Client: The target is the bacterial DNA polymerase beta subunit, possibly just one domain: MGAMAFQDVPMAVEISSTLPDNLALERFCRRHHIVRLSVFGSAAREEIQPQSDVDFLVEYEAGHRHSLVALQQMEDELSELCGGRKVDLVNPRYLNPRLRDRILAEARLQYAEG

The starting minibinder is: MEELAKKLKELVKDDADVDEIFEKFMDMLFEDEEYLDQDEDKAEKIVRLLFKIIEEKKGKEDEGTREIKLNVMRRLVRYFFRQ

Structure prediction before any mutation:
Amino acid sequence: MGAMAFQDVPMAVEISSTLPDNLALERFCRRHHIVRLSVFGSAAREEIQPQSDVDFLVEYEAGHRHSLVALQQMEDELSELCGGRKVDLVNPRYLNPRLRDRILAEARLQYAEG
Amino acid sequence: MEELAKKLKELVKDDADVDEIFEKFMDMLFEDEEYLDQDEDKAEKIVRLLFKIIEEKKGKEDEGTREIKLNVMRRLVRYFFRQ
Repeated sequence: MGAMAFQDVPMAVEISSTLPDNLALERFCRRHHIVRLSVFGSAAREEIQPQSDVDFLVEYEAGHRHSLVALQQMEDELSELCGGRKVDLVNPRYLNPRLRDRILAEARLQYAEG
Repeated sequence: MEELAKKLKELVKDDADVDEIFEKFMDMLFEDEEYLDQDEDKAEKIVRLLFKIIEEKKGKEDEGTREIKLNVMRRLVRYFFRQ
């Protein structure tokens, strides 16, 4: 009966469904000038646990910058949208170059403008 | 470590704000391959050194703002040094 952890059981679906829905995420991204937002890490690999952190890759409008303080505020806001989970907003530019391609390949798109 | 401190001080000599300094710092890390294989403890020391140099030149902010900025810097640099 290990099937509860690794098959299409309601519990696994419910954990995945705690990520923000498209409307809430769209409003967040538009408010903060985000053009593309993806999950990577455990969330992208469907290994997320209750209260797991959620790692996001973020791309902003060209020329738009956020202060370090604004980044923390954005993470706090997105955390509320993710059921209180801690979130990290990571610009792909700051990823370790040796790992970047692997991380980008596993990333799952959540929002893109257009 | 002393060589790194000189490089970090050159970054801070500009009139750029803290956010721009951090962006240039990340660029510096990407240009020098010797940083890519360093562990998380070294990353922490580097970030704290940068923050200290920034405060020596620009002054300290209130404790809450300092902690927020330091924590964000640590998180972002961690992804550069990821195991």

Consultant: All structures and binding changes here are computed predictions, not measurements.

Client: The first candidate is E23R. Binder E23 forms salt bridges with target R65 and R93. Is predicted binding diminished?

Consultant: No, it is essentially undiminished. R23 rests against R65 despite their like charges, so those bridges seem dispensable. The starting design remains the reference, our best so far.

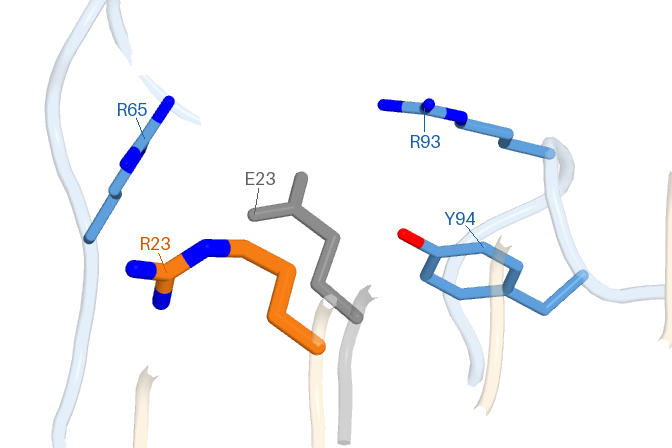
E23R near target R65, R93 and Y94, with the old side chain gray, the new one orange and target residues blue. In every panel, a dashed line is a polar contact in that particular model; only those that persist from model to model count as bonds in the text.

Client: Binder F30, in helix 2, leans on target P97. Is F30V an upgrade or a downgrade?

Consultant: A predicted upgrade, and the new reference. V30 meets target Y94, while binder D17 gains a salt bridge to target R65. The smaller side chain may let the helix settle more comfortably.

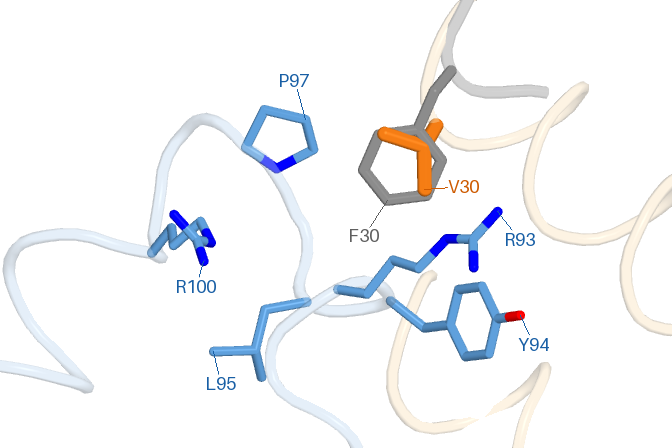
F30V near target Y94 and P97.

Client: Does D17Q, which neutralizes that loop partner of target R65, bind more tightly than the reference?

Consultant: No, predicted binding is essentially unchanged. Q17 makes no lasting contact, suggesting the bridge contributes little.

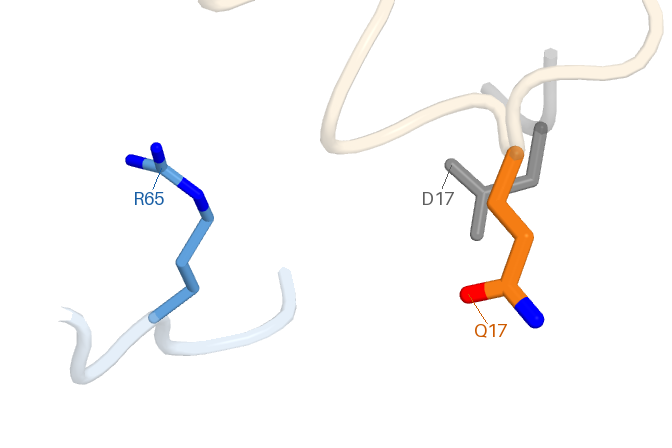
D17Q near target R65.

Client: Binder M26 touches target Y94, and binder K69 lies against target L68 and V69. Is M26P with K69A deleterious?

Consultant: Yes, severely so in the prediction, which cannot place the binder reliably. Proline may disrupt helix 2, and alanine offers less packing surface, but their effects cannot be separated.

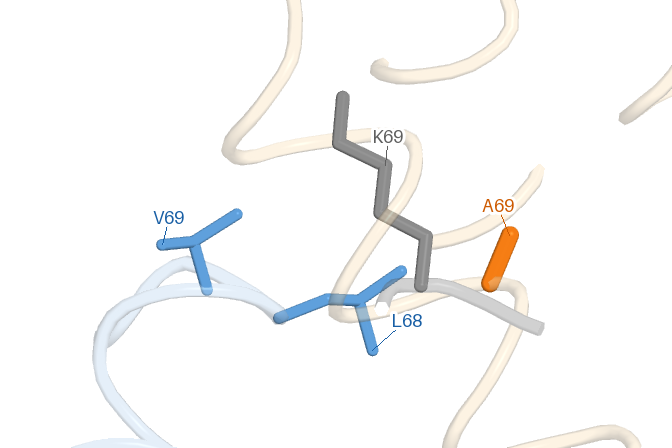
K69A overlaid on the reference pose, near target L68 and V69.

Client: K69Y replaces the same lysine, alongside R82L, whose arginine only grazes target N96 and L99. Would you expect the pair to help engagement?

Consultant: No, engagement seems unaffected in the model. Y69 keeps contact with target L68, and L82 finds no consistent partner. Position 69 apparently needs no positive charge.

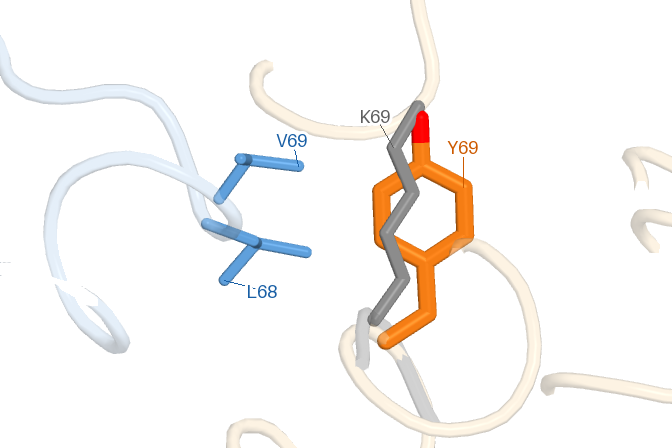
K69Y near target L68 and V69.

Client: Explain what K69F with L76F does. Both are in helix 4, where binder L76 only brushes target L71 and L89.

Consultant: Together they leave predicted binding about the same. F69 retains target L68, and F76 reaches target L71 and Y94. Lost polar contacts elsewhere may offset the added packing.

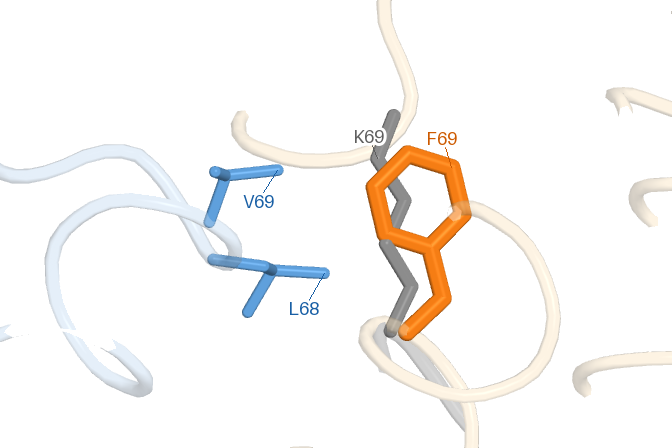
K69F near target L68 and V69.

Client: Binder R75 hydrogen-bonds to target Q72 and forms salt bridges with target E75 and D88. Is binding diminished in the R75H variant?

Consultant: No, it is predicted to hold up. H75 sits against D88 and hydrogen-bonds to it, so a polar partner may suffice for this acidic patch.

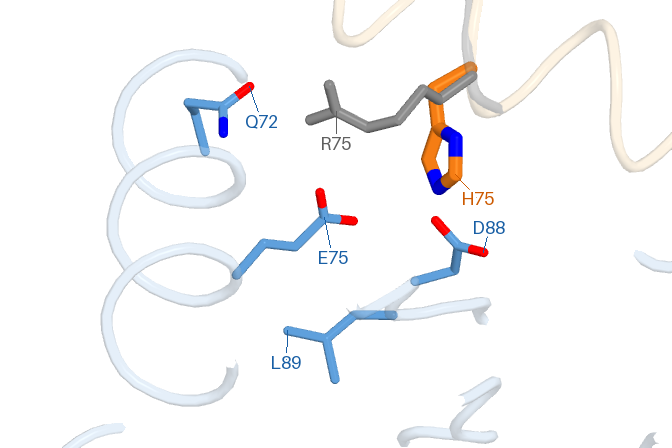
R75H near target Q72, E75 and D88.

Client: Binder D19 touches target S67 and hydrogen-bonds to the backbone of target L68. Is D19M an upgrade or a downgrade?

Consultant: Neither; a sideways move in the prediction. M19 lies against target R65, L68 and L71, perhaps replacing the hydrogen bond with comparably useful nonpolar contact.

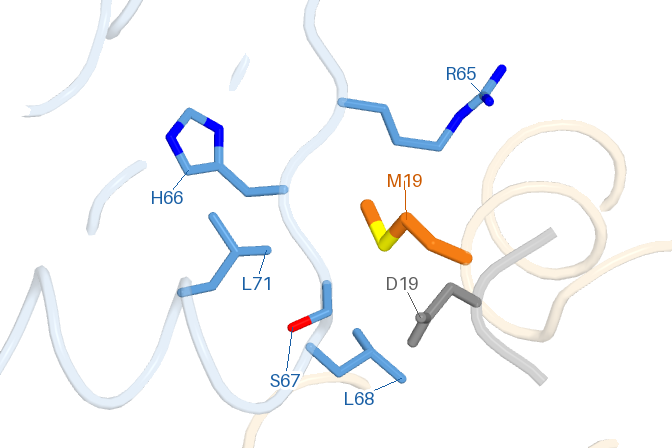
D19M near target R65, S67, L68 and L71.

Client: Binder F22 also rests on target L68. Does F22L bind more tightly than the reference?

Consultant: No; predicted binding is weaker, so F22 stays. Leucine still touches L68, and binder D17 loses its seemingly dispensable bridge. The contacts explain little, though the broader ring may cover L68 better.

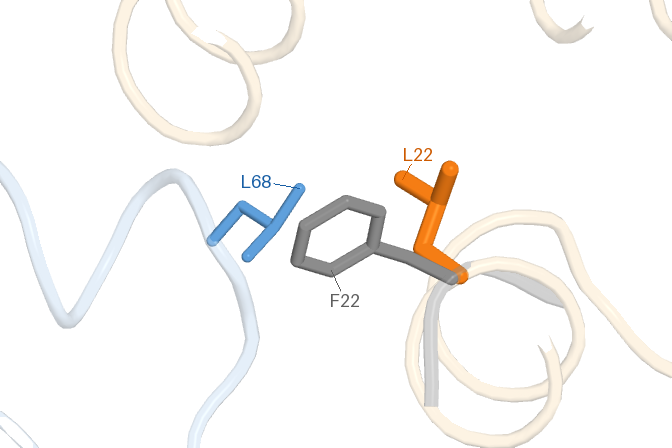
F22L near target L68.

Client: Is R75F deleterious, given that arginine's bonds to target Q72, E75 and D88?

Consultant: Yes, predicted binding falls sharply. F75 has no stable partner, the binder shifts, and its I68 and K69 lose packing contacts. Unlike histidine, phenylalanine cannot hydrogen-bond through its side chain, which probably makes it a poor neighbor for these acids.

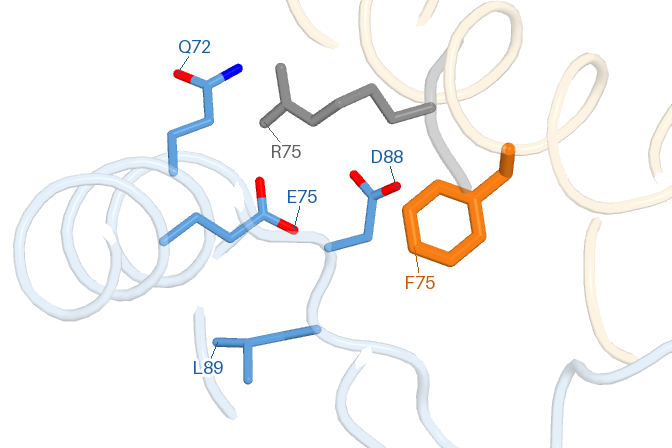
R75F near target Q72, E75 and D88.

Client: In the reference, binder D19 contacts target S67 and L68, and binder E23 touches target R65. Would you expect D19K with E23D to help?

Consultant: No, it should greatly hinder engagement; no dependable binding arrangement emerges. Lysine cannot accept aspartate's backbone hydrogen bond and brings positive charge near R65. But methionine manages without that bond, and neither change appears alone, so the cause is uncertain.

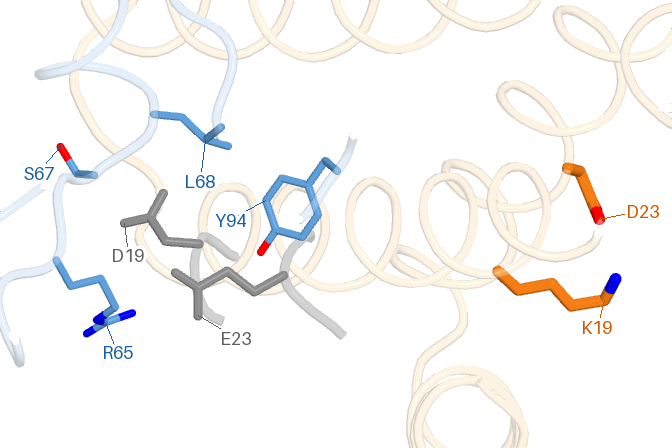
D19K and E23D overlaid on the reference pose, near target R65, S67, L68 and Y94.

Client: Explain what E20D does to binding, given that binder E20 lies against target R65.

Consultant: It leaves predicted binding unchanged. D20 forms a salt bridge with R65 as binder D17 loses its own, so one acid may simply substitute for another.

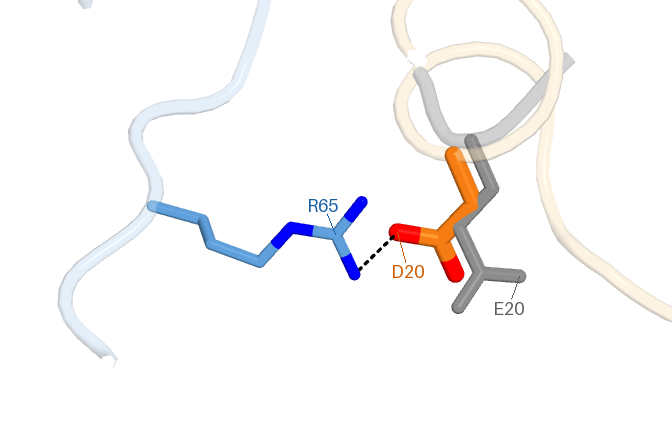
E20D near target R65.

Client: Binder E23 touches target R65, and binder V72 nestles among target L68, L71 and Q72. Is binding diminished by E23Y with V72N?

Consultant: No, it is undiminished in the model. Y23 meets target Y94, and N72 touches target L68 and hydrogen-bonds to its backbone. These contacts may compensate for those lost. The reference still carries only F30V.

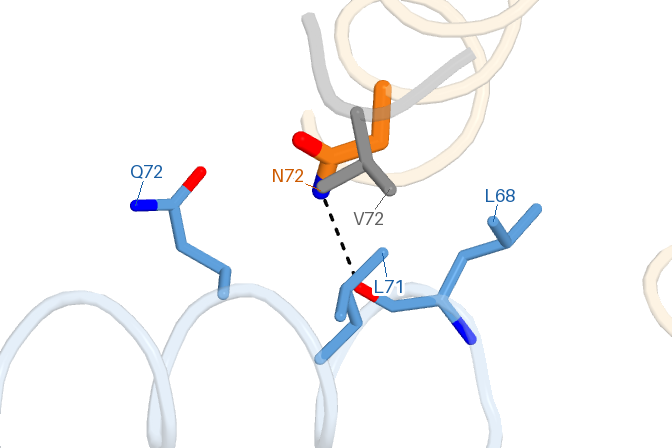
V72N near target L68, L71 and Q72.

Client: Binder Y79, in helix 4, contacts target F40, D55 and V90, hydrogen-bonding to D55. Is Y79M an upgrade or a downgrade?

Consultant: A predicted upgrade, which joins the reference. M79 lies against target F40, D88 and V90, and binder Q83 reaches target L99. A flexible nonpolar chain may fit here better than a rigid ring, even without the hydrogen bond.

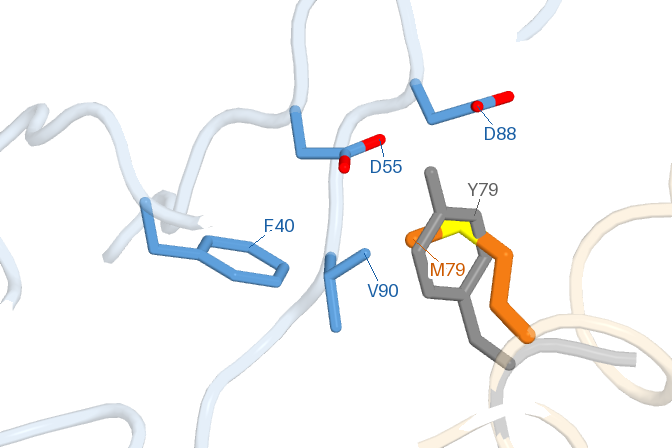
Y79M near target F40, D55, D88 and V90.

Client: In a binder loop, L36 rests on target P97 and R98, while Q38 has no regular partner. Does L36N with Q38P bind more tightly than the reference?

Consultant: Yes, it is predicted to, and both changes are kept. N36 makes backbone hydrogen bonds with target N96 and R98. P38 rests against R98, which also gains a backbone hydrogen bond with binder R82. Proline may stiffen the loop, but this candidate cannot apportion credit.

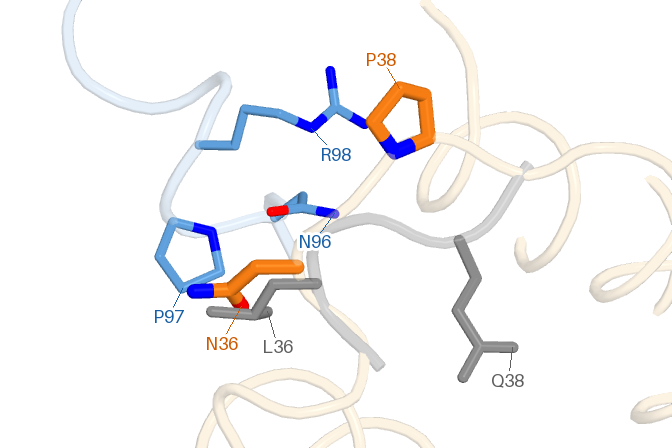
L36N and Q38P near target N96, P97 and R98.

Client: Binder N36 now bonds to target N96 and R98. Is reverting it with N36L, while keeping P38, deleterious?

Consultant: Yes, deleterious in the prediction, so N36 stays. Leucine keeps the N96 bond and touches target P97 and R98, but the backbone bonds to R98 and the P38 contact disappear. Asparagine therefore seems to matter alongside proline, perhaps by shaping the loop.

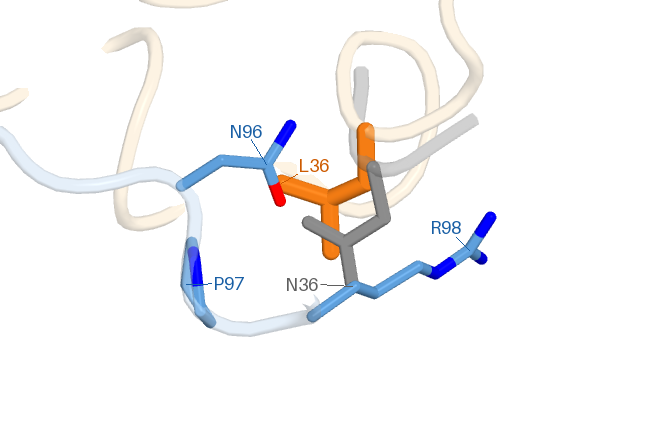
N36L near target N96, P97 and R98.

Client: Would you expect V72I to help, where binder V72 meets target L68, L71 and Q72?

Consultant: No, it should hinder engagement. I72 loses target L71, binder I68 loses target V69, and binder R75 loses its bond to target Q72. The extra bulk may crowd a site that accommodates valine and, alongside E23Y, asparagine.

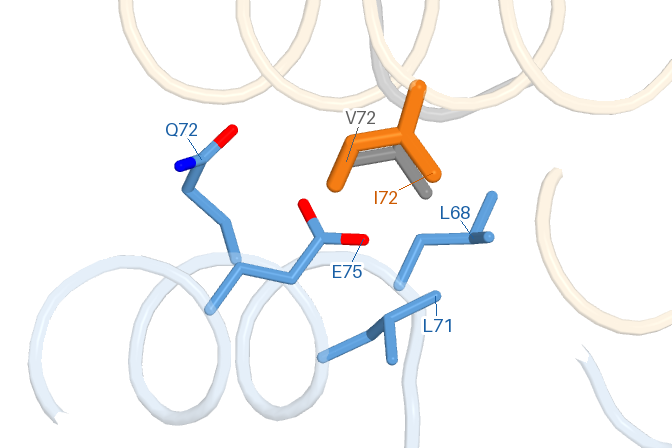
V72I near target L68, L71 and Q72.

Client: Explain what N71Q does. Binder N71, in helix 4, has no persistent target contact.

Consultant: It leaves predicted binding unchanged. Q71 finds no partner either, so this position probably lies outside the interface.

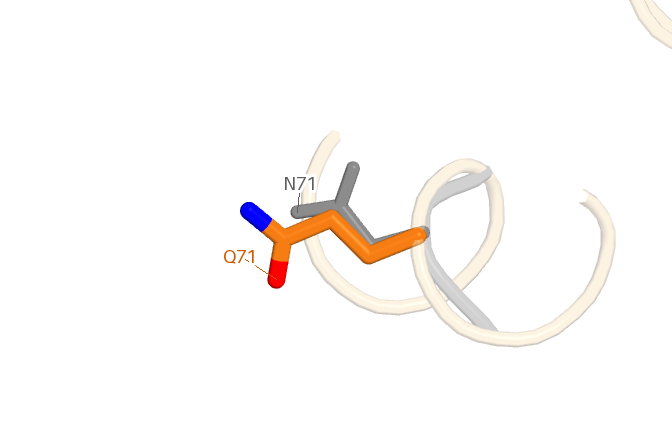
N71Q, with no target residue close enough to draw.

Client: Which design is best overall?

Consultant: The one carrying F30V, L36N, Q38P and Y79M, which has a confidently modelled interface and is predicted to bind far better than the start: MEELAKKLKELVKDDADVDEIFEKFMDMLVEDEEYNDPDEDKAEKIVRLLFKIIEEKKGKEDEGTREIKLNVMRRLVRMFFRQ

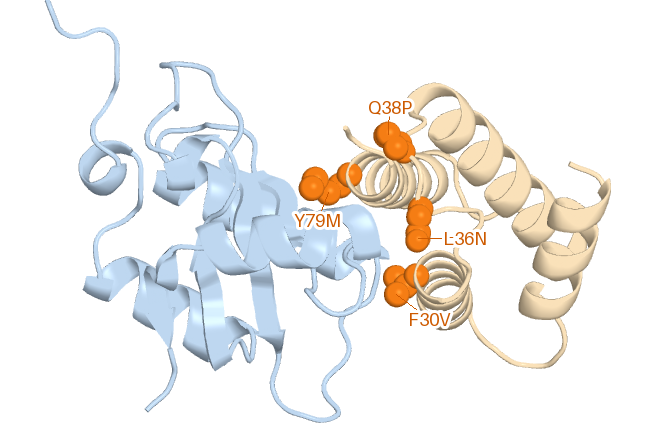
The final complex, with the target pale blue, the binder pale orange and changed side chains as orange spheres.

Client: What does this target want from a binder?

Consultant: The predictions favor nonpolar cover for target L68 and its neighbors, supplied by binder F22, I68, V72, M73 and the stem of K69. They prefer phenylalanine to leucine at binder position 22, and valine to isoleucine at 72. Around target Y94 and P97, they favor a compact V30, with binder M26 and F80 also contributing contacts. Flexible M79 suits target F40, and the binder loop with N36 and P38 suits target N96 and R98.

Target E75 and D88 appear to need a hydrogen-bonding partner at binder position 75, such as arginine or histidine, whereas individual salt bridges to target R65 seem optional. The predictions argue against phenylalanine at 75, returning to leucine at 36, and the pairs M26P with K69A and D19K with E23D.